Interviewer: The target is profilin-1 from Caenorhabditis elegans: MSGWNAYIDTMTAAAPSIKRCAIVGAADGSVWARTEADNVFKASEEELKTFVALFNDVTQVPAKGADIEGVHYVVPRTEESLIFGKKENTGFFAVKTKSAVLIAVYEGPNEVAAQVRKAVESMQTYLNNAGY

The starting nanobody, numbered sequentially along its chain, is: QLQLQESGPGLVKPSETLSLTCTVSGGSVRSPGDVWGWIRQPPGKGLEWIGHIVFIGLTNYNPSLENRVTISVDTSKNQFSLKLSSVTAADTAVYYCARGRASRKFTHEDLRGYRGQGTLVTVSS

The two are predicted to dock like this:
């Protein structure tokens, strides 16, 4: 088990509404860790490379939306290091750190989304402070 | 050889705040993959989960207690703590700090498996 698997396990234990998540390299989308087994995070290398590149200019993302796991999301808004995507009763939050992008896919209403955002931002802060 | 040691006052007056600290040795409260929790056992009753915290600061609380509970971590002292406000006699219990392993299938019941020796807290005038 890679050392990054513990970070995935922390996210899912602390925020059970997260259905799938991954930590990927910010430069190339390479998978450092992801949810596995019956909840596999199923993004391809090509899709992840395209996805992390969205952070190069987040201002363009709301007009285009975002694709992850073969699913197209509407992106209502972005922040410098955060992309929020929405499709029906599901969504994702993605945050960028110095070296990584953390992606969390969830299901549920607005209060669930707020919990997921808090979780990914907490991990973002931790990773940035640890130099990642 | 991870060890958990509860500390704090054994007697708390009604309406005041119960405050306990768990000192972790042989490991780090900031270790990824660990869940740090509090459980309690009122006299003659079963174990009740109070809440837990993970190393990045996220908390989960028992809904029946959530408006009165705060769990926090002090990384400089390698400790985590419990504050339970507005206590009554119903909060008299043996309080345990506990450690679980994070996983996709983690539930708070996993905290029963690794805990300190416990400390009795009595709420009385």
């Amino acid at each position: 088990m890679s050392g990054w698997n513990a970070y995935i396990d922390t996210m899912t234990a602390a925020a059970p509404s997260i259905k799938r998540c991954a930590i990927v390299g910010a430069a190339d989308g390479s998978v450092w860790a992801r949810t596995e087994a019956d909840n596999v995070f199923k993004a391809s290398e090509e899709e992840l490379k395209t996805f992390v590149a969205l952070f190069n200019d987040v201002t363009q993302v709301p007009a285009k939306g975002a694709d992850i796991e073969g699913v197209h999301y509407v992106v209502p808004r972005t922040e410098e290091s955060l992309i929020f995507g929405k499709k029906e009763n599901t969504g994702f939050f993605a945050v960028k750190t110095k070296s990584a992008v953390l992606i969390a896919v969830y299901e549920g209403p607005n209060e669930v989304a707020a919990q997921v955002r808090k979780a990914v931002e907490s991990m973002q802060t931790y990773l940035n402070n640890a130099g990642y | 050889q991870l060890q958990l040691q509860e500390s704090g006052p054994g007697l708390v007056k009604p309406s005041e705040t119960l405050s306990l600290t768990c000192t972790v040795s042989g490991g780090s409260v900031r270790s990824p993959g660990d869940v740090w929790g509090w459980i309690r056992q009122p006299p003659g009753k079963g174990l009740e989960w109070i809440g837990h915290i993970v190393f990045i600061g996220l908390t989960n609380y028992n809904p029946s207690l959530e408006n009165r509970v705060t769990i926090s971590v002090d990384t400089s002292k390698n400790q985590f703590s419990l504050k339970l406000s507005s206590v009554t006699a119903a909060d008299t219990a043996v309080y345990y700090c506990a450690r679980g392993r994070a996983s996709r299938k983690f539930t708070h019941e996993d905290l029963r498996g690794y805990r300190g020796q416990g400390t009795l807290v009595t709420v009385s005038s």

Designer: All the structures and binding effects discussed here are predicted by computation, and none is measured.

Interviewer: Does Gly33Trp, in the binder's CDR1, leave the predicted affinity intact?

Designer: No, predicted affinity drops sharply. The backbone of binder Gly33 hydrogen bonds to target Thr10, whereas the tryptophan mutant cannot be placed reliably on the target. Glycine has no side chain, so a bulky indole may keep the loop from approaching that helix. The starting design remains our reference.

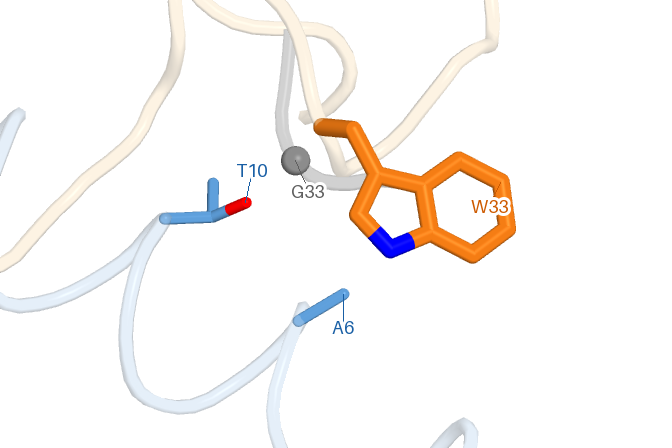
Gly33Trp near target Ala6 and Thr10, with the old residue in gray, the new side chain in orange and target residues in blue. Here and below, any dashes link polar atoms that lie close in one sampled model; the text follows the consensus of the predictions, so the two can differ.

Interviewer: Is Gly33Ile+Leu58His likely to gain or lose affinity?

Designer: Likely to lose a great deal. In the reference, binder Gly33 bonds to target Thr10, and Leu58 in CDR2 rests against target Ala14, Lys118 and Ala119. This mutant has no trustworthy binding pose. Isoleucine may crowd CDR1 and histidine may be too polar for its patch, but their effects cannot be separated.

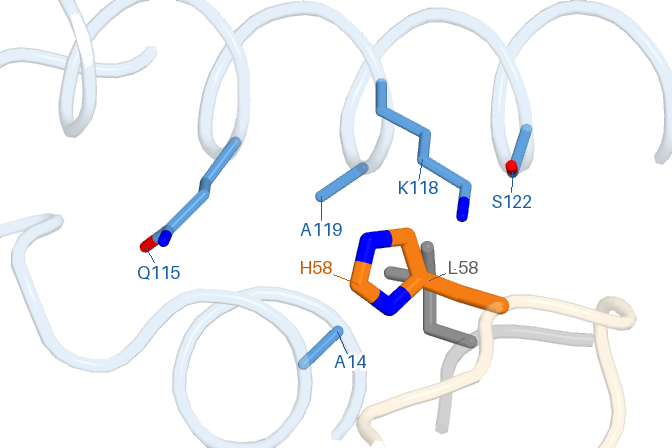
Leu58His with target Ala14, Gln115, Lys118, Ala119 and Ser122.

Interviewer: Would Asn60Arg, in CDR2, be expected to tighten or loosen the grip on the target?

Designer: Loosen it considerably, by the prediction. Binder Asn60 hydrogen bonds to the backbone of target Ala14, while arginine lies against target Pro16 instead. The binder also loses Val54's contact with target Ala14 and Arg104's salt bridge to target Asp38, though other contacts form. Arginine is probably too long to replace the short amide.

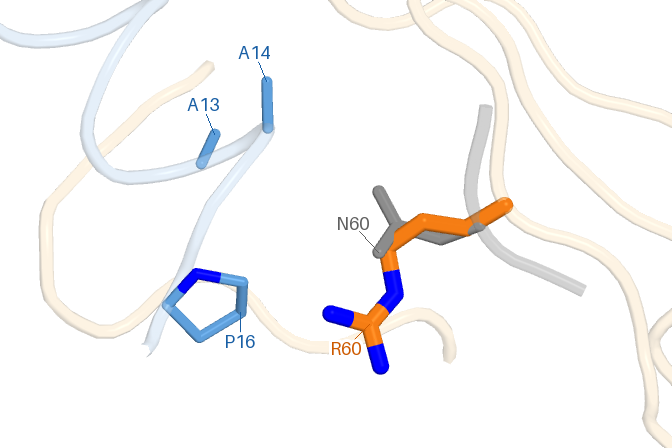
Asn60Arg with target Ala13, Ala14 and Pro16.

Interviewer: Does Lys105Tyr, in CDR3, leave the computed affinity where it is?

Designer: No, computed affinity actually increases, and this mutant becomes the reference. The lysine has no lasting contact with the target, and the tyrosine just grazes target Asp38. A ring may settle beside that target loop more readily than a flexible lysine, though so light a contact is thin evidence.

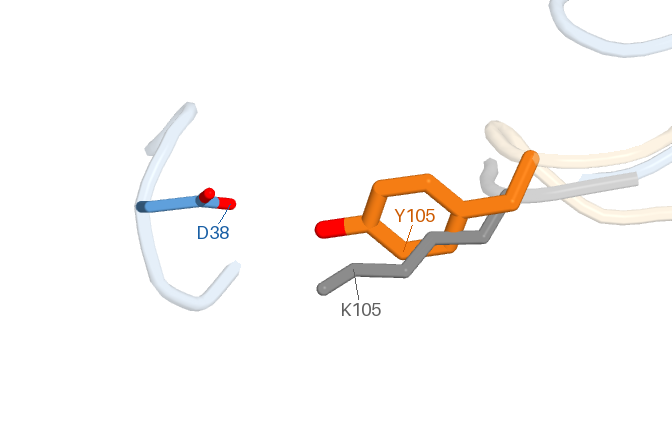
Lys105Tyr with target Asp38.

Interviewer: Assess whether Asn60Leu+Arg104Thr is likely to gain or lose affinity.

Designer: Likely to lose it. Binder Leu60 meets target Pro16, but its side chain cannot make asparagine's hydrogen bond to target Ala14. In CDR3, Arg104's salt bridge to target Asp38 gives way to faint threonine contacts with target Asp9, Glu36 and Ala37. Either polar loss could matter, and a new bond from binder His52 to the backbone of target Ala13 apparently does not compensate.

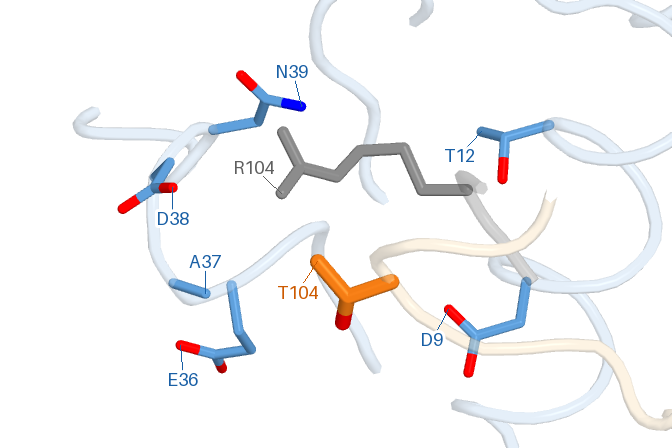
Arg104Thr with target Asp9, Thr12, Glu36, Ala37, Asp38 and Asn39.

Interviewer: Would Leu111Tyr, in CDR3, tighten or loosen the modelled grip?

Designer: The modelled grip loosens greatly. Neither residue stays in contact with the target, so the effect looks indirect. Binder His52, Val54 and Asn60 gain contacts with target Ala13, while binder Phe106 leaves it. Binder Val54 also parts from target Ala14, and the salt bridge to target Asp38 disappears. The larger ring may change how CDR3 sits.

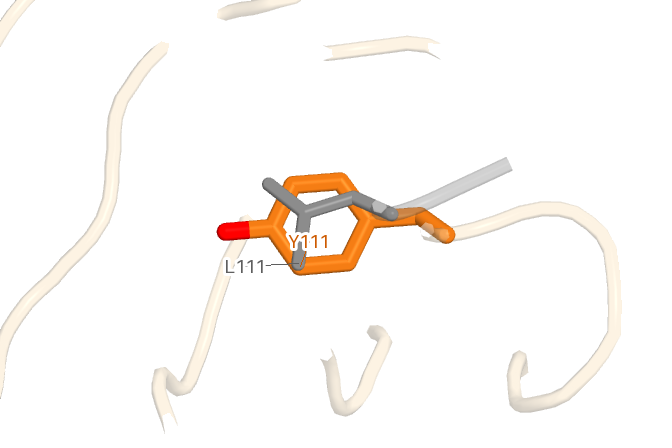
Leu111Tyr, with the old binder overlaid on the new pose and no target residue near enough to draw.

Interviewer: Does predicted affinity hold with Tyr105Ser in CDR3?

Designer: No, it is predicted to fall, so the binder keeps Tyr105. Serine gives up the light touch on target Asp38, and binder Arg104 loses its salt bridge to that residue, although it gains a bond to the backbone of target Lys19. With both lysine and serine behind tyrosine, I infer that the ring helps seat this stretch of the loop.

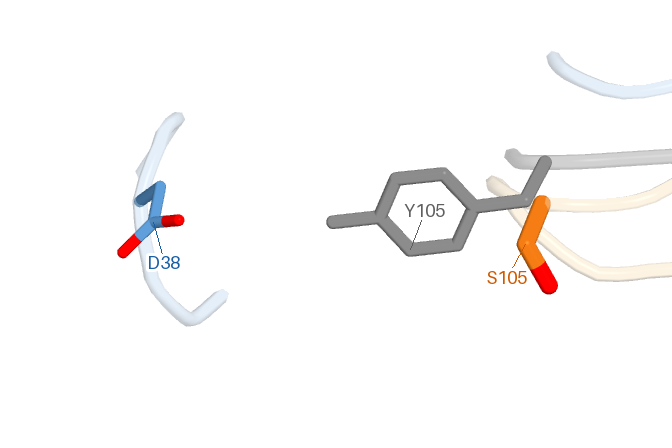
Tyr105Ser with target Asp38.

Interviewer: With Tyr105 in the binder, is Gly33Trp likely to gain or lose affinity?

Designer: Likely to lose heavily. The tryptophan leans on target Ala6, and the backbone bond to target Thr10 passes from binder Gly33 to its neighbour Pro32. Binder Pro32, Ala102 and Phe106 lose contact with target Tyr7, Asp9 and Ala13, respectively. That suggests that making room for the ring disturbs both CDR1 and CDR3.

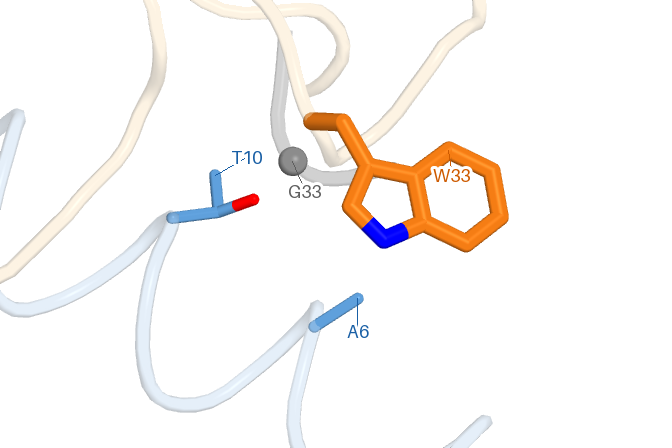
Gly33Trp with target Ala6 and Thr10.

Interviewer: On this same reference, would Asn60Arg tighten or loosen the predicted grip?

Designer: It is predicted to loosen it markedly. The binder again trades a hydrogen bond to the backbone of target Ala14 for contact with target Pro16. This time the other contacts hold, which points more directly to the lost asparagine bond as the cost.

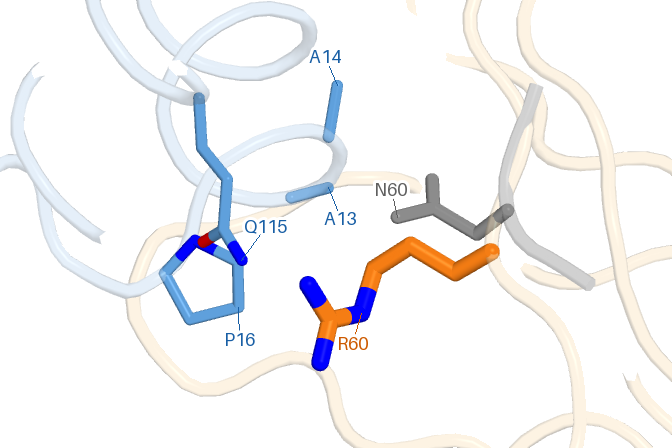
Asn60Arg with target Ala13, Ala14, Pro16 and Gln115.

Interviewer: Does Asp34Tyr, in CDR1, leave the expected affinity unchanged?

Designer: No, affinity is expected to rise, and Tyr34 joins Tyr105 in the reference. The aspartate makes no consistent contact, and the tyrosine only brushes target Thr10. Removing a charge beside the interface or supporting the loop with a ring might help, but the contacts alone do not explain the gain.

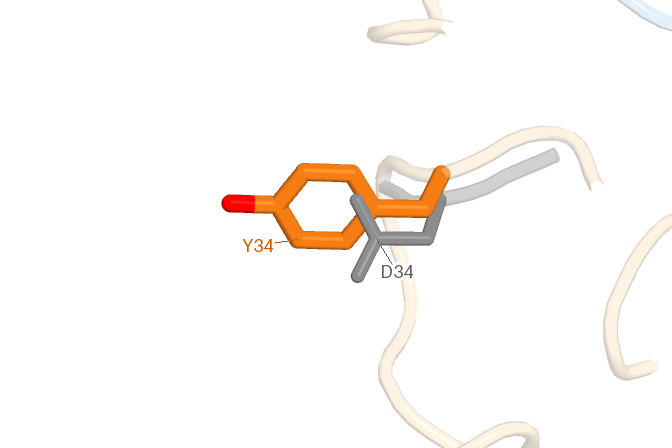
Asp34Tyr, with no target residue near enough to draw.

Interviewer: How do you assess Glu109Pro+Gly113Ala in CDR3, a likely gain or a likely loss?

Designer: Likely a slight gain in affinity, and both edits enter the reference. Neither position engages the target steadily, before or after. Binder Gly33 gains a backbone bond to target Ala6, and binder Val54 and Phe55 reach target Ala13 and Met123, respectively. In exchange, binder Ile56 leaves target Tyr126, and binder Arg104 loses a backbone bond to target Thr12. Binder Asn60 now bonds to the backbone of target Ala13 rather than Ala14. Proline and alanine may stiffen the loop, but neither can be credited alone.

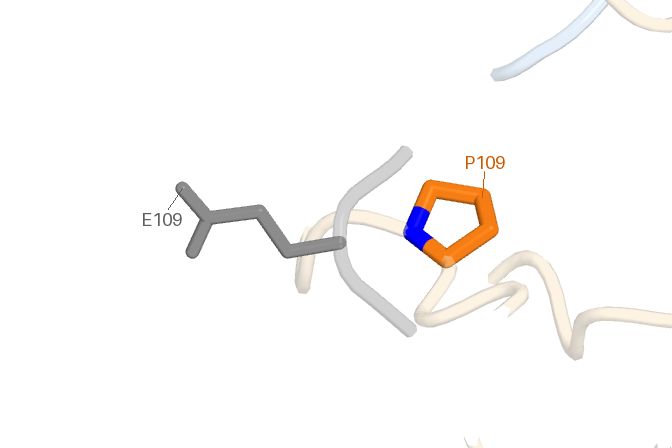
Glu109Pro, with the old binder overlaid on the new pose and no target residue near enough to draw.

Interviewer: Would Leu58Val, in CDR2, tighten or loosen the computed grip?

Designer: Loosen it, as computed. Leucine spans target Ala14, Lys118 and Ala119, while valine reaches only Ala14. Binder Phe55 also leaves target Met123, though binder Ile56 and Asn60 recover earlier contacts. Valine is still hydrophobic, so the probable shortcoming is its reach across the two target helices.

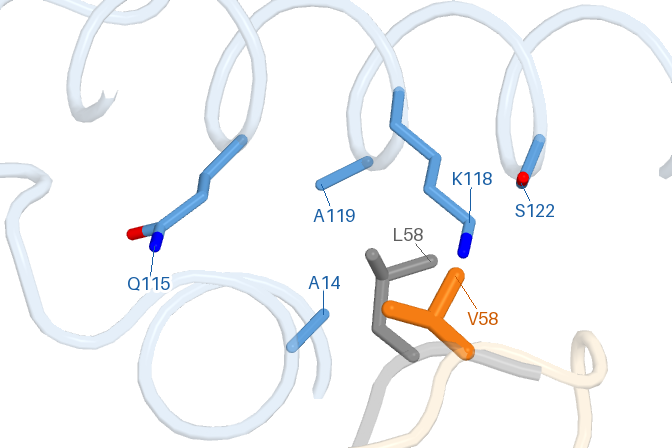
Leu58Val with target Ala14, Gln115, Lys118, Ala119 and Ser122.

Interviewer: Does Asn60Leu by itself leave the binder's predicted affinity intact?

Designer: No, predicted affinity falls steeply. Leucine keeps the contact with target Pro16 but loses the hydrogen bond to the backbone of target Ala13, and neighbouring CDR2 contacts rearrange. Leucine is close to asparagine in size, which suggests that the polar amide matters more than filling the space.

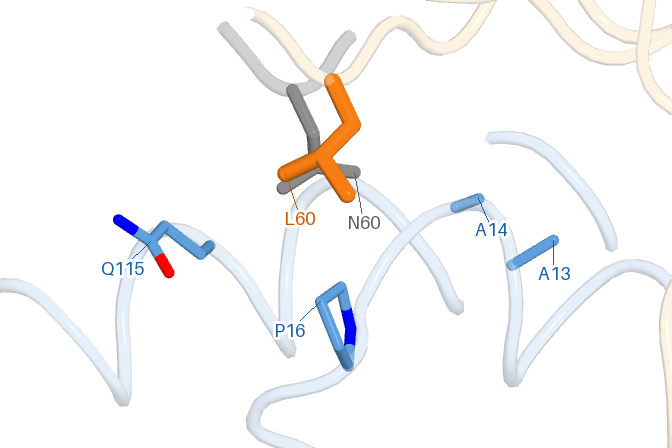
Asn60Leu with target Ala13, Ala14, Pro16 and Gln115.

Interviewer: Is the binder likely to gain or lose affinity with Gly33His?

Designer: Likely to lose a lot. Histidine rests on target Ala6 and hydrogen bonds to target Asp9, but glycine's backbone bonds to target Ala6 and Thr10 are gone. Binder Pro32 takes up a bond to target Thr10 while leaving target Tyr7. A new side-chain bond seems a poor substitute for a close backbone fit.

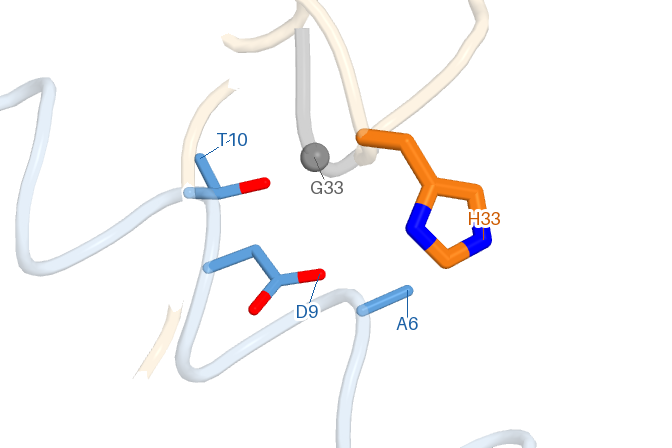
Gly33His with target Ala6, Asp9 and Thr10.

Interviewer: Would Gly33Thr tighten or loosen the binder's modelled grip?

Designer: Loosen it substantially, in the model. Threonine loses the backbone bonds to target Ala6 and Thr10 and finds no stable contact of its own. Binder Pro32 again comes away from target Tyr7. Even a modest side chain appears to be too much here.

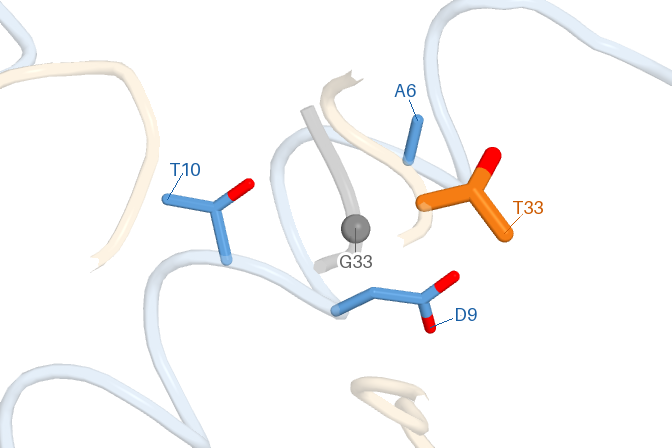
Gly33Thr with target Ala6, Asp9 and Thr10.

Interviewer: Does Asn60Gly leave the binder's computed affinity intact?

Designer: No, computed affinity drops far below that of the reference. Glycine loses both the bond to the backbone of target Ala13 and the contact with target Pro16. Gains elsewhere, including a salt bridge from binder Arg104 to target Asp9, do not appear to offset that. Arginine, leucine and glycine all miss the target backbone bond, which is plausibly their shared weakness.

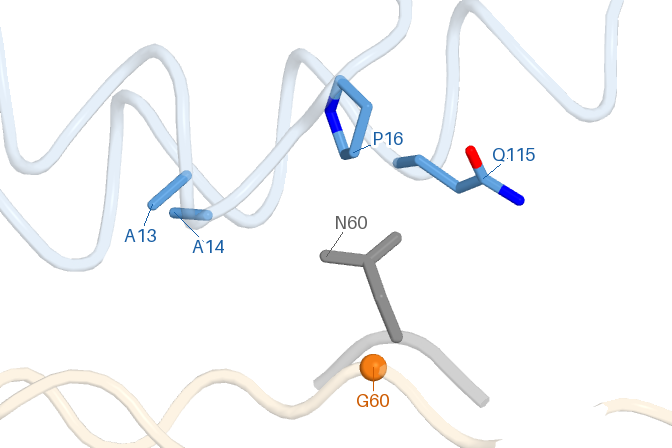
Asn60Gly with target Ala13, Ala14, Pro16 and Gln115.

Interviewer: Which design ranks best overall?

Designer: The one carrying Asp34Tyr+Lys105Tyr+Glu109Pro+Gly113Ala. It is predicted to bind far better than the start, with a confidently modelled interface. Its sequence is: QLQLQESGPGLVKPSETLSLTCTVSGGSVRSPGYVWGWIRQPPGKGLEWIGHIVFIGLTNYNPSLENRVTISVDTSKNQFSLKLSSVTAADTAVYYCARGRASRYFTHPDLRAYRGQGTLVTVSS

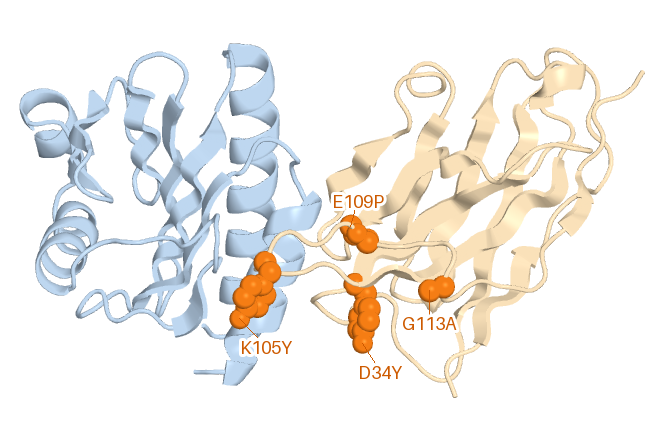
The whole final complex, with the target in pale blue, the binder in pale orange and the side chains that differ from the start as orange spheres.

Interviewer: What does this target want from a binder?

Designer: The predictions favor a close backbone approach in CDR1, with Gly33 bonding to target Ala6 and Thr10 and binder Pro32 against target Ala6 and Tyr7. In CDR2, hydrophobic Val54, Phe55, Ile56 and Leu58 cover the target helices around Thr10, Ala14, Ala119, Met123 and Tyr126. Of those binder positions only 58 is varied, and leucine's reach is preferred. Beside them, the short amide of binder Asn60 is favored for bonding to the target backbone.

In CDR3, Arg104 contacts target Asn5, Ile8, Asp9 and Glu36. Binder Tyr105 lies on target Glu36 and Ala37, and binder Phe106 sits among target Thr12, Ile18, Lys19, Thr35 and Asn39. The predictions favor tyrosine at binder positions 34 and 105 and, slightly, Pro109 together with Ala113. They argue against adding a side chain at binder position 33, replacing Asn60, shortening Leu58 or putting tyrosine in place of Leu111.